Antibody mutations against zebrafish fatty acid binding protein 1-B.1

The target is fatty acid binding protein 1-B.1 from zebrafish, Danio rerio. Its site combines a stretch of helix with neighbouring strands and loops, offering hydrophobic side chains bordered by charged ones.

Target sequence: MSFTGKYQLESQEGFVEFMKAVGLPDDMIEKGKDIKSVSEIEENGNQFKVTVTTGSKVLTNSFTIGQEADIETLTGERVKTIVNREGNKLKVVLNRITSITELVDANTLVNTLTLGGLVYKRISKRVA

Starting antibody Fv: VH: QVQLQQSGPRLVRPSQTLSLTCAISGDSVSSSTKFWSWIRQSPSRGLEWLGRTYYTSKWVNEYAVSVKSRITVNPDTSRNQFTLQLNSVTPEDTALYYCARAQFVRLDFYLDYWGQGTLVTVSS VL: QSALTQPASVSGSPGQSITISCTGTSSDVGDGDVDTWYQQHPDKAPKVLLYYRGKRASGVSSRFSGSKSGNTASLTISGLQAEDQADYHCSSFGIDGYWVFGGGTKLTVL

Backbone model:
Amino acid sequence: MSFTGKYQLESQEGFVEFMKAVGLPDDMIEKGKDIKSVSEIEENGNQFKVTVTTGSKVLTNSFTIGQEADIETLTGERVKTIVNREGNKLKVVLNRITSITELVDANTLVNTLTLGGLVYKRISKRVA
Amino acid sequence: QVQLQQSGPRLVRPSQTLSLTCAISGDSVSSSTKFWSWIRQSPSRGLEWLGRTYYTSKWVNEYAVSVKSRITVNPDTSRNQFTLQLNSVTPEDTALYYCARAQFVRLDFYLDYWGQGTLVTVSS
Amino acid sequence: QSALTQPASVSGSPGQSITISCTGTSSDVGDGDVDTWYQQHPDKAPKVLLYYRGKRASGVSSRFSGSKSGNTASLTISGLQAEDQADYHCSSFGIDGYWVFGGGTKLTVL
């Protein structure tokens, strides 16, 4: 399946505890916990462009599967890492955070972030 | 100031269950983003992480593969403590046992407070 | 889980610098894999010295520093003092969520 599309966050679990561990300020956590972000993914072969819009904030990352990329994290840090693909899953490690993004069906994008024992899970639905 | 105080028997017979208790002061066992761990130390194995318990929206337990079939770590919120049970012990389980806390400080995660240690000998 | 390998012992004289190595597999050592060093005096619990990216824990002297090269992390103690005589343990918090410790290094100050 292709990841290309626009996805609207439907539900999330574990946000507050995860973001405390990541080090987001309490006011950003409070503002962000109820915002339904939009993710836009452009896939062209092994090249990806991912744009996440949370309210007025826009985060864009571009990468090629299997090649080192400079990825901007949730806290604004830039990390050199490699995004790998296993079927309908994209996997990347960012500063001890493991991110798995999966198309579980044609319209459902699940992103799971882990840090130690903490799990933050996002379920988004395709809107376009 | 956080303190961890251990208690439990120092001698356990083979095939029995090793049980230890770690009492917490200056913090709560149910505190979010705090992880309550058991570690043991022996001359042959060095420091060995055994498992942990922690609370987010529910209680979670995680155990090292080497002991997963025999270990239970339980919180006790009413007494503000957590316990270790290790079943079917052998002399290879003879070690100095520690309880310890870990918490995230930004992305940093390390064992910041340790109990005093309990030397447990497994022999007949 | 993978093992972390440390030398069994190292020694040095007061005022000198010494280095303790900790070597793992590529999955254990790299950016952030081996990220914690503990000091343990006799009959005492371990105490954190260094953590993520070589940051020093509160109250730890700037004589303690950490570095990495390939699959090997290093703890360096400069200006060696008698009270530095202790056991030193490296550890990794792997992406699978498990703690792994090195076998420990006994530092003798001559």

All structures and binding effects here, however plausible, are computed and not measured. Numbering is sequential along each chain, and residues without a heavy-chain or light-chain label belong to the target. Each mutant is built on and compared with the template, the best design so far.

The first mutant has glycine in place of heavy-chain Thr56, which grazes Glu17 and Leu118, and glutamate in place of light-chain Asp33, which grazes Arg96. The short version: likely worse binding. The mutant cannot be placed reliably, so the cause is unclear.

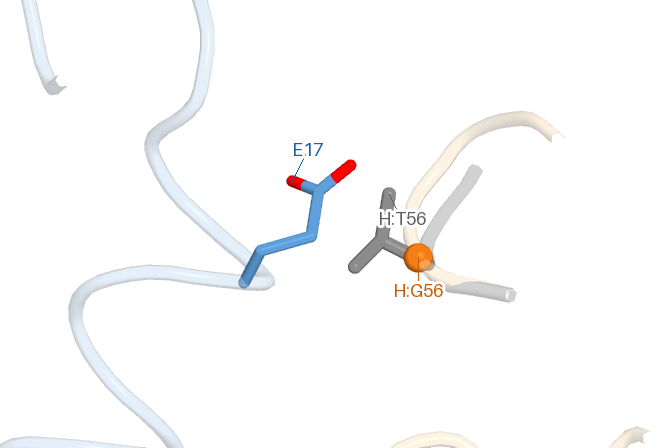
Glycine in place of heavy-chain Thr56 near Glu17, with the old binder overlaid on the new pose (old side chain gray, new orange, target blue). Throughout, dashed lines are the polar contacts of just the one model drawn; a bond that most other predictions lack is treated as absent in the text.

Next, tyrosine in place of heavy-chain Arg106 accompanies histidine in place of light-chain Gly97. The arginine brushes Ala21, Val22 and Gly23, and the glycine brushes Gly116. This form is predicted to perform worse than the template. Its pose is uncertain, but the rings may crowd the site's edges.

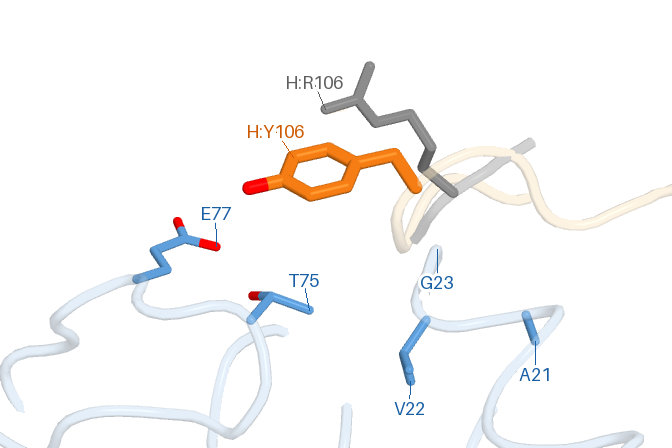
Tyrosine in place of heavy-chain Arg106, with Ala21, Val22 and Gly23.

Proline in place of heavy-chain Leu107 comes with leucine in place of heavy-chain Phe109. The original leucine rests on Val22, Ile97 and Leu115, while the phenylalanine has no stable contact. Given these mutations, binding is expected to diminish. No dependable pose emerges, though proline plausibly sacrifices hydrophobic packing and constrains the loop.

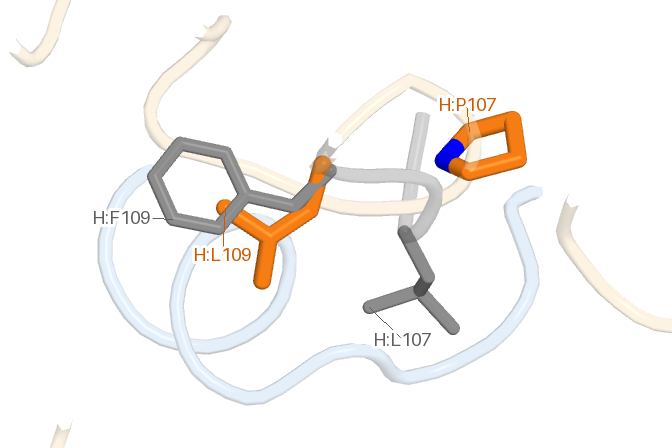
Proline and leucine in place of heavy-chain Leu107 and Phe109, with the old binder overlaid.

Glutamine goes in place of both light-chain Asp35, which forms a salt bridge with Arg96, and light-chain Phe93, which lies against Gly116. This mutant is predicted to bind about the same. Its geometry is unresolved, but neither original side chain appears indispensable.

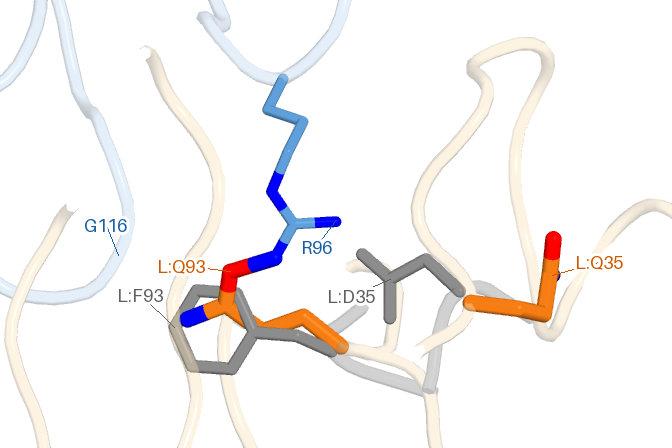
Glutamine in place of light-chain Asp35 and Phe93, with Arg96 and Gly116.

Glutamine in place of light-chain Phe93 recurs with leucine in place of light-chain Arg53, which has a salt bridge to Glu77 and a hydrogen bond to Asn95. The computed binding call is no change. Without a reliable pose, this tolerance goes unexplained.

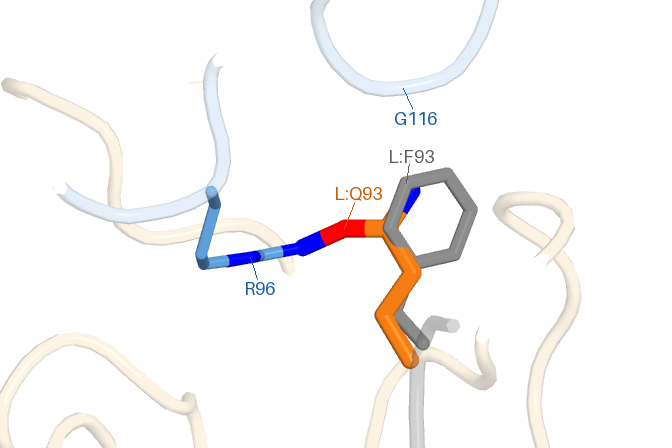
Glutamine in place of light-chain Phe93, with Arg96 and Gly116.

Leucine in place of light-chain Phe93, the Gly116 contact, is paired with serine in place of light-chain Asp96, which has no lasting partner. In short, the prediction is unchanged binding. The new contacts are uncertain, but the aromatic ring again seems optional.

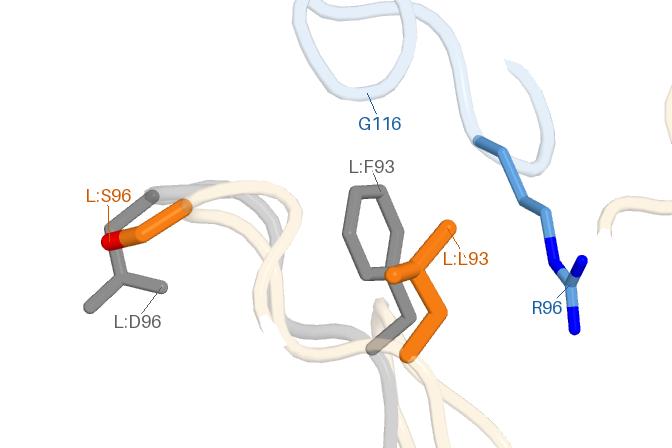
Leucine and serine in place of light-chain Phe93 and Asp96, with Arg96 and Gly116.

Arginine in place of heavy-chain Thr56, near Glu17 and Leu118, joins glycine in place of heavy-chain Leu107, which covers Val22, Ile97 and Leu115. This form performs worse than the template in prediction. Its placement is unsettled, but glycine has no side chain to cover that patch.

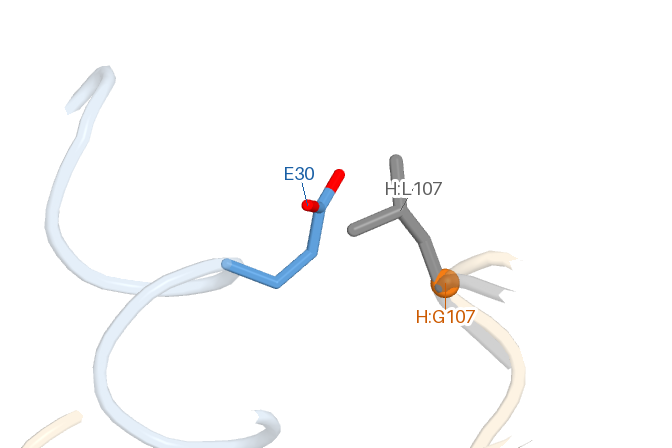
Glycine in place of heavy-chain Leu107, with Glu30 and the old binder overlaid.

Glycine in place of heavy-chain Leu107 is then combined with serine in place of light-chain Asp96, and only the leucine has steady contacts beforehand. Given this pair, expected binding is diminished. The pose is again doubtful, but the serine was tolerated earlier, which points to the missing leucine.

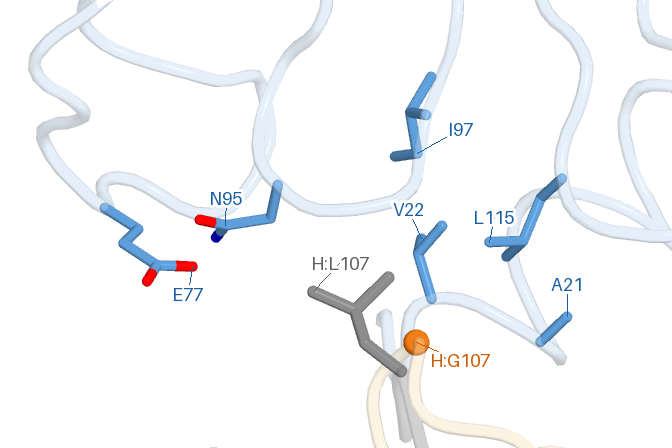
Glycine in place of heavy-chain Leu107, with Val22, Ile97 and Leu115.

Alanine goes in place of heavy-chain Ser31, which has no stable contact, and leucine in place of heavy-chain Thr33, which leans on Lys20. This mutant is predicted to bind better and becomes the template. The leucine spans Glu17, Lys20 and Ala21, and heavy-chain Ser32 gains a hydrogen bond to Glu17. The alanine stays unengaged, so fuller coverage of the helix is the likely reason, although neither mutation is tested alone.

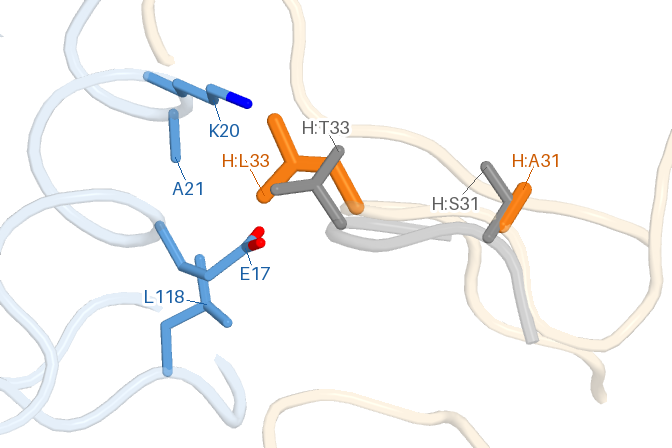
Alanine and leucine in place of heavy-chain Ser31 and Thr33, with Glu17, Lys20, Ala21 and Leu118.

Phenylalanine in place of light-chain Asp31, which skims Val93, accompanies lysine in place of light-chain Arg53, the partner of Glu77 and Asn95. The computed call is a slight loss. The phenylalanine settles on Val93 and the lysine keeps the salt bridge, but Asn95 loses its hydrogen bonds to light-chain positions 52 and 53, perhaps outweighing the added packing.

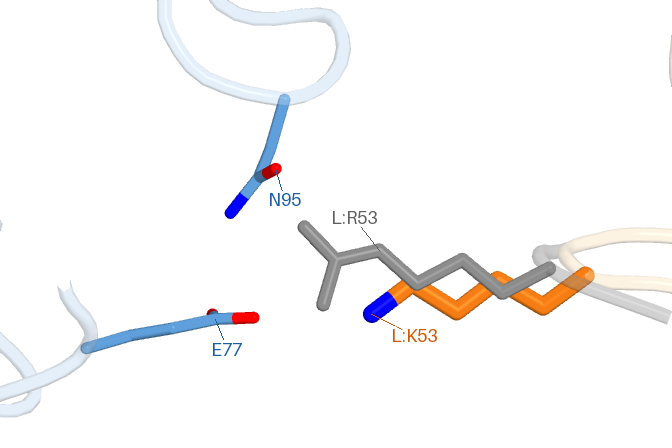
Lysine in place of light-chain Arg53, with Glu77 and Asn95.

Arginine goes in place of heavy-chain Leu33, which lies along the helix, and histidine in place of light-chain Ile95, which meets Thr98. The short version: far worse predicted binding. No trustworthy pose results, but both mutations put polar groups where hydrophobic side chains were packed, a plausible cost.

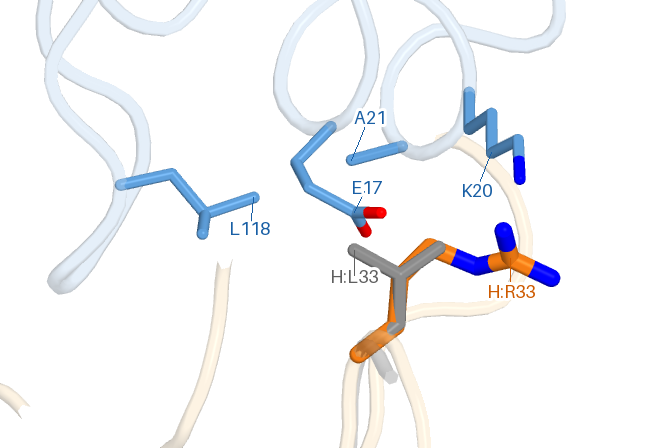
Arginine in place of heavy-chain Leu33, with Glu17, Lys20, Ala21 and Leu118.

Leucine in place of heavy-chain Val105, which lacks a steady partner, comes with threonine in place of light-chain Gly97, which grazes Gly116 and Gly117. The modelled form performs on a par with the template, which is kept. Neither new residue engages the target, and hydrogen bonds gained and lost elsewhere may cancel.

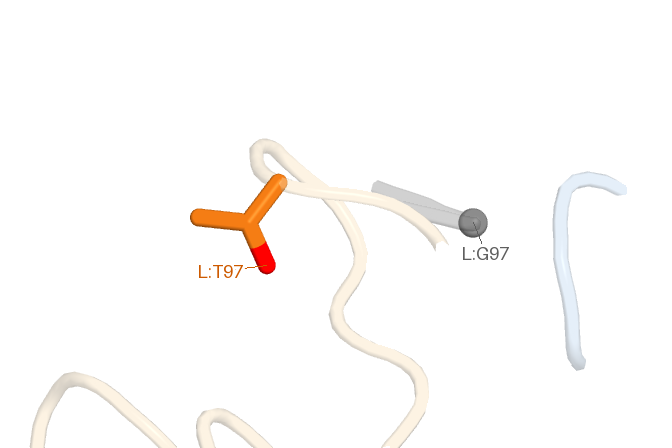
Threonine in place of light-chain Gly97, with the old binder overlaid.

Histidine in place of heavy-chain Tyr54 is paired with tyrosine in place of light-chain Gly32. The old tyrosine rests on Gly117 and hydrogen-bonds to its backbone, while the glycine makes no lasting contact. Given these mutations, binding is expected to improve, and both are carried forward. The histidine only brushes Gly117 and the new tyrosine finds no partner, so the contacts do not explain the gain.

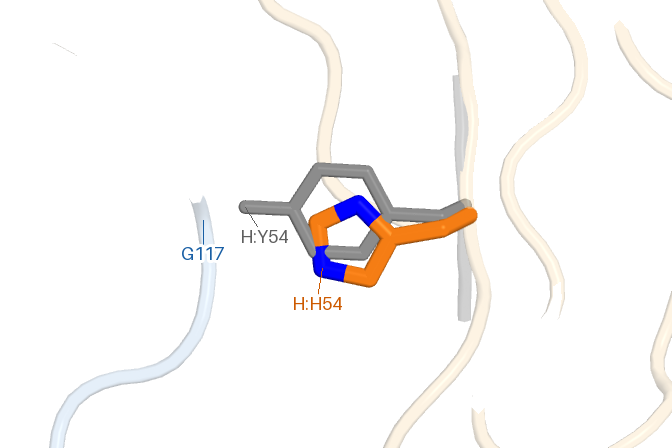
Histidine in place of heavy-chain Tyr54, with Gly117.

Threonine goes in place of heavy-chain Leu107, which covers its hydrophobic patch and shares a backbone hydrogen bond with Ala21, and leucine in place of light-chain Phe93, beside Gly116. This mutant is predicted to bind worse. Threonine keeps Val22 and Leu115 but loses Ile97 and the Ala21 bond, while the new leucine merely skims Arg96 and Gly116. Threonine is probably too short and polar here.

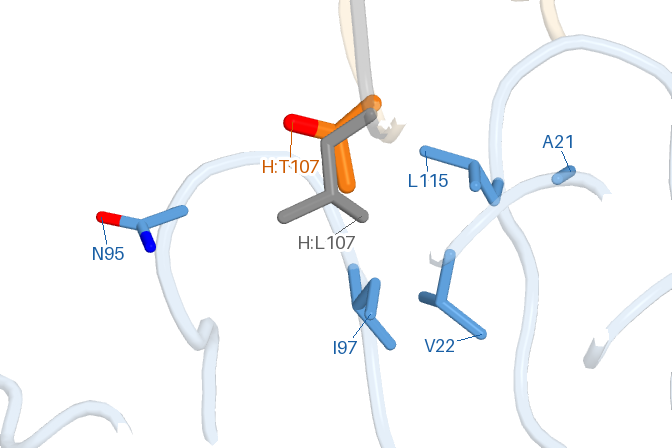
Threonine in place of heavy-chain Leu107, with Ala21, Val22, Ile97 and Leu115.

Histidine in place of heavy-chain Arg106, whose backbone bonds to Ala21, joins lysine in place of light-chain Tyr52, which bonds to Asn95 and lies against Arg96. The computed call is a loss. Histidine meets Gly23 without the Ala21 bond, lysine sits near Arg96, and the Glu77 salt bridge disappears. Repulsion between the positive charges may contribute.

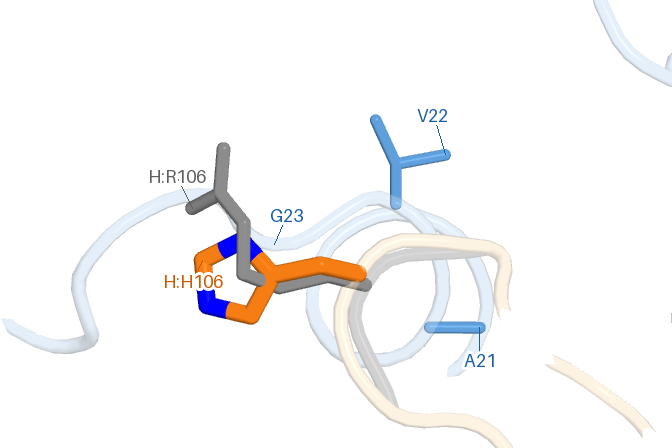
Histidine in place of heavy-chain Arg106, with Ala21, Val22 and Gly23.

Methionine goes in place of heavy-chain Phe104, which contacts Ala21, Leu115, Gly116 and Leu118, and asparagine in place of heavy-chain Arg106, the backbone partner of Ala21. In short, predicted binding is better, and this becomes the template. Methionine keeps all but Gly116, asparagine preserves the backbone bond, and heavy-chain His54 and Leu107 gain packing against Gly117 and Asn95 respectively. Flexible methionine may let the loops settle closer, though its effect is not isolated.

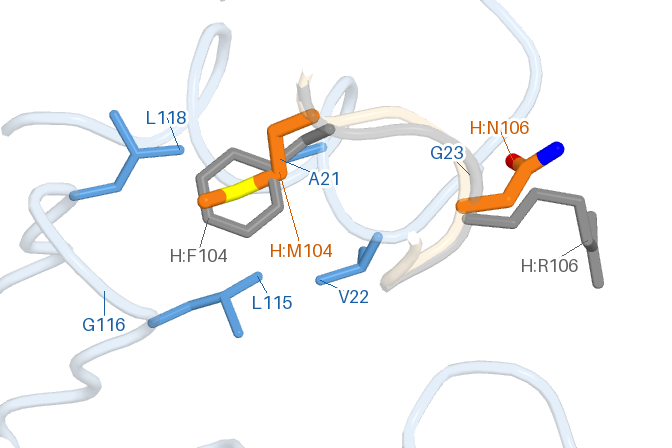
Methionine and asparagine in place of heavy-chain Phe104 and Arg106, with Ala21, Leu115 and Leu118.

Arginine returns in place of heavy-chain Asn106, which bonds to Ala21, alongside leucine in place of light-chain Phe93, still on Gly116. This form is predicted to outperform the template and replaces it. The backbone bond persists, the leucine lies against Arg96, and heavy-chain Phe109 takes over Gly116. That repacking may help, but earlier mutants with this leucine showed no gain, so context seems to matter.

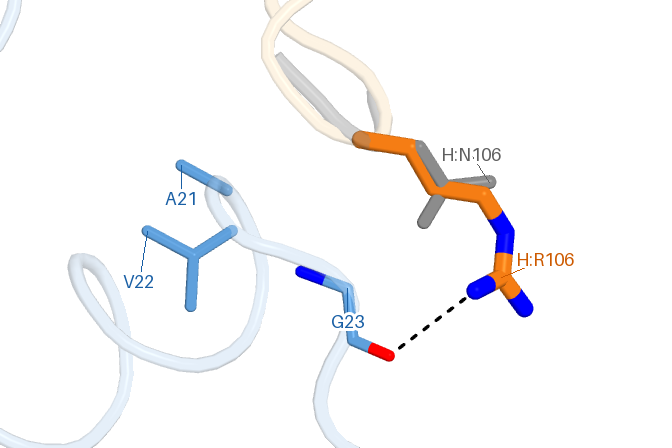
Arginine in place of heavy-chain Asn106, with Ala21, Val22 and Gly23.

Lysine in place of heavy-chain Val60, which has no steady contact, accompanies threonine in place of heavy-chain Leu107, now against Val22, Asn95, Ile97 and Leu115. Given these mutations, binding is expected to diminish. The lysine stays unengaged, and threonine keeps the backbone bonds to Ala21 and Arg96 but loses Asn95 and Ile97, again suggesting that leucine's reach matters.

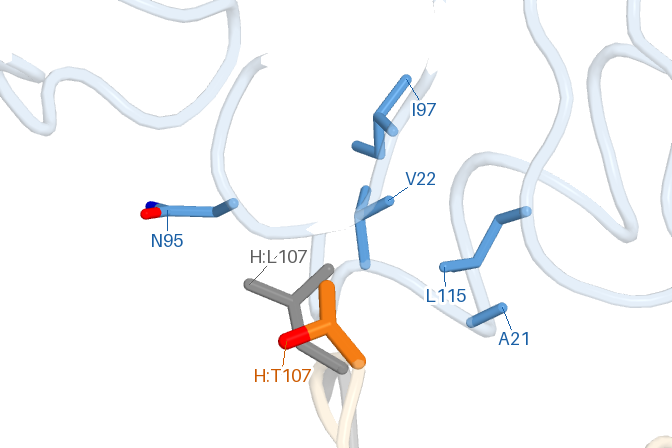
Threonine in place of heavy-chain Leu107, with Val22, Asn95, Ile97 and Leu115.

Tyrosine goes in place of heavy-chain Arg52, which brushes Gly116 and Gly117, and asparagine in place of light-chain Arg53, which holds Glu77 and Asn95. This mutant is predicted to bind far worse. The tyrosine takes the Gly117 hydrogen bond from heavy-chain His54, and the asparagine reaches neither partner. Since leucine was tolerated at light-chain position 53, the lost salt bridge may be only part of the cause.

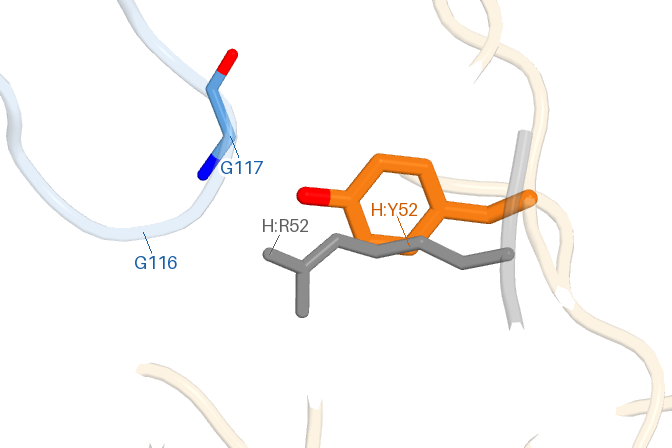
Tyrosine in place of heavy-chain Arg52, with Gly116 and Gly117.

The best design carries heavy-chain Ala31, Leu33, His54 and Met104 with light-chain Tyr32 and Leu93. It is predicted to bind far better than the start, with moderate confidence in its interface.

Best design: VH: QVQLQQSGPRLVRPSQTLSLTCAISGDSVSASLKFWSWIRQSPSRGLEWLGRTHYTSKWVNEYAVSVKSRITVNPDTSRNQFTLQLNSVTPEDTALYYCARAQMVRLDFYLDYWGQGTLVTVSS VL: QSALTQPASVSGSPGQSITISCTGTSSDVGDYDVDTWYQQHPDKAPKVLLYYRGKRASGVSSRFSGSKSGNTASLTISGLQAEDQADYHCSSLGIDGYWVFGGGTKLTVL

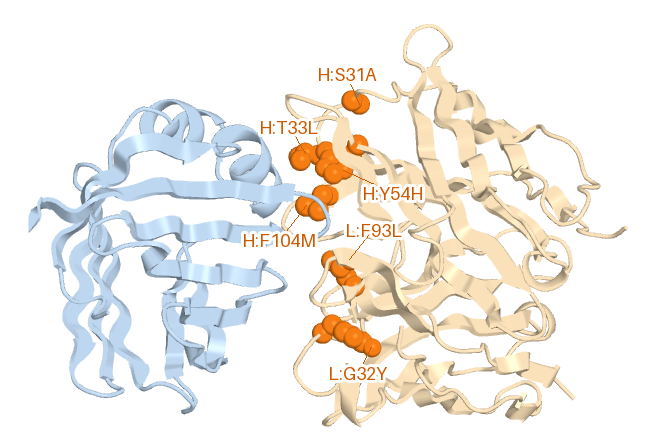
The whole complex, with the target pale blue, the binder pale orange and side chains that differ from the start as orange spheres.

The predictions favor a hydrophobic centre. The clearest preference is for heavy-chain Leu107 over Val22, Ile97 and Leu115. With support only from paired mutations, they also favor heavy-chain Leu33 along the helix and heavy-chain Met104 against Ala21, Leu115 and Leu118. Around these, the backbone at heavy-chain positions 106 and 107 bonds to Ala21, heavy-chain His54 bonds to Gly117, and light-chain Tyr52 and Arg53 supply polar partners for Asn95 and Glu77. Light-chain positions 35 and 93, beside Arg96, appear more tolerant. The predictions argue against glycine, proline or threonine at heavy-chain position 107 and, less directly, against arginine at heavy-chain position 33, rings at heavy-chain position 106 and a positive charge next to Arg96.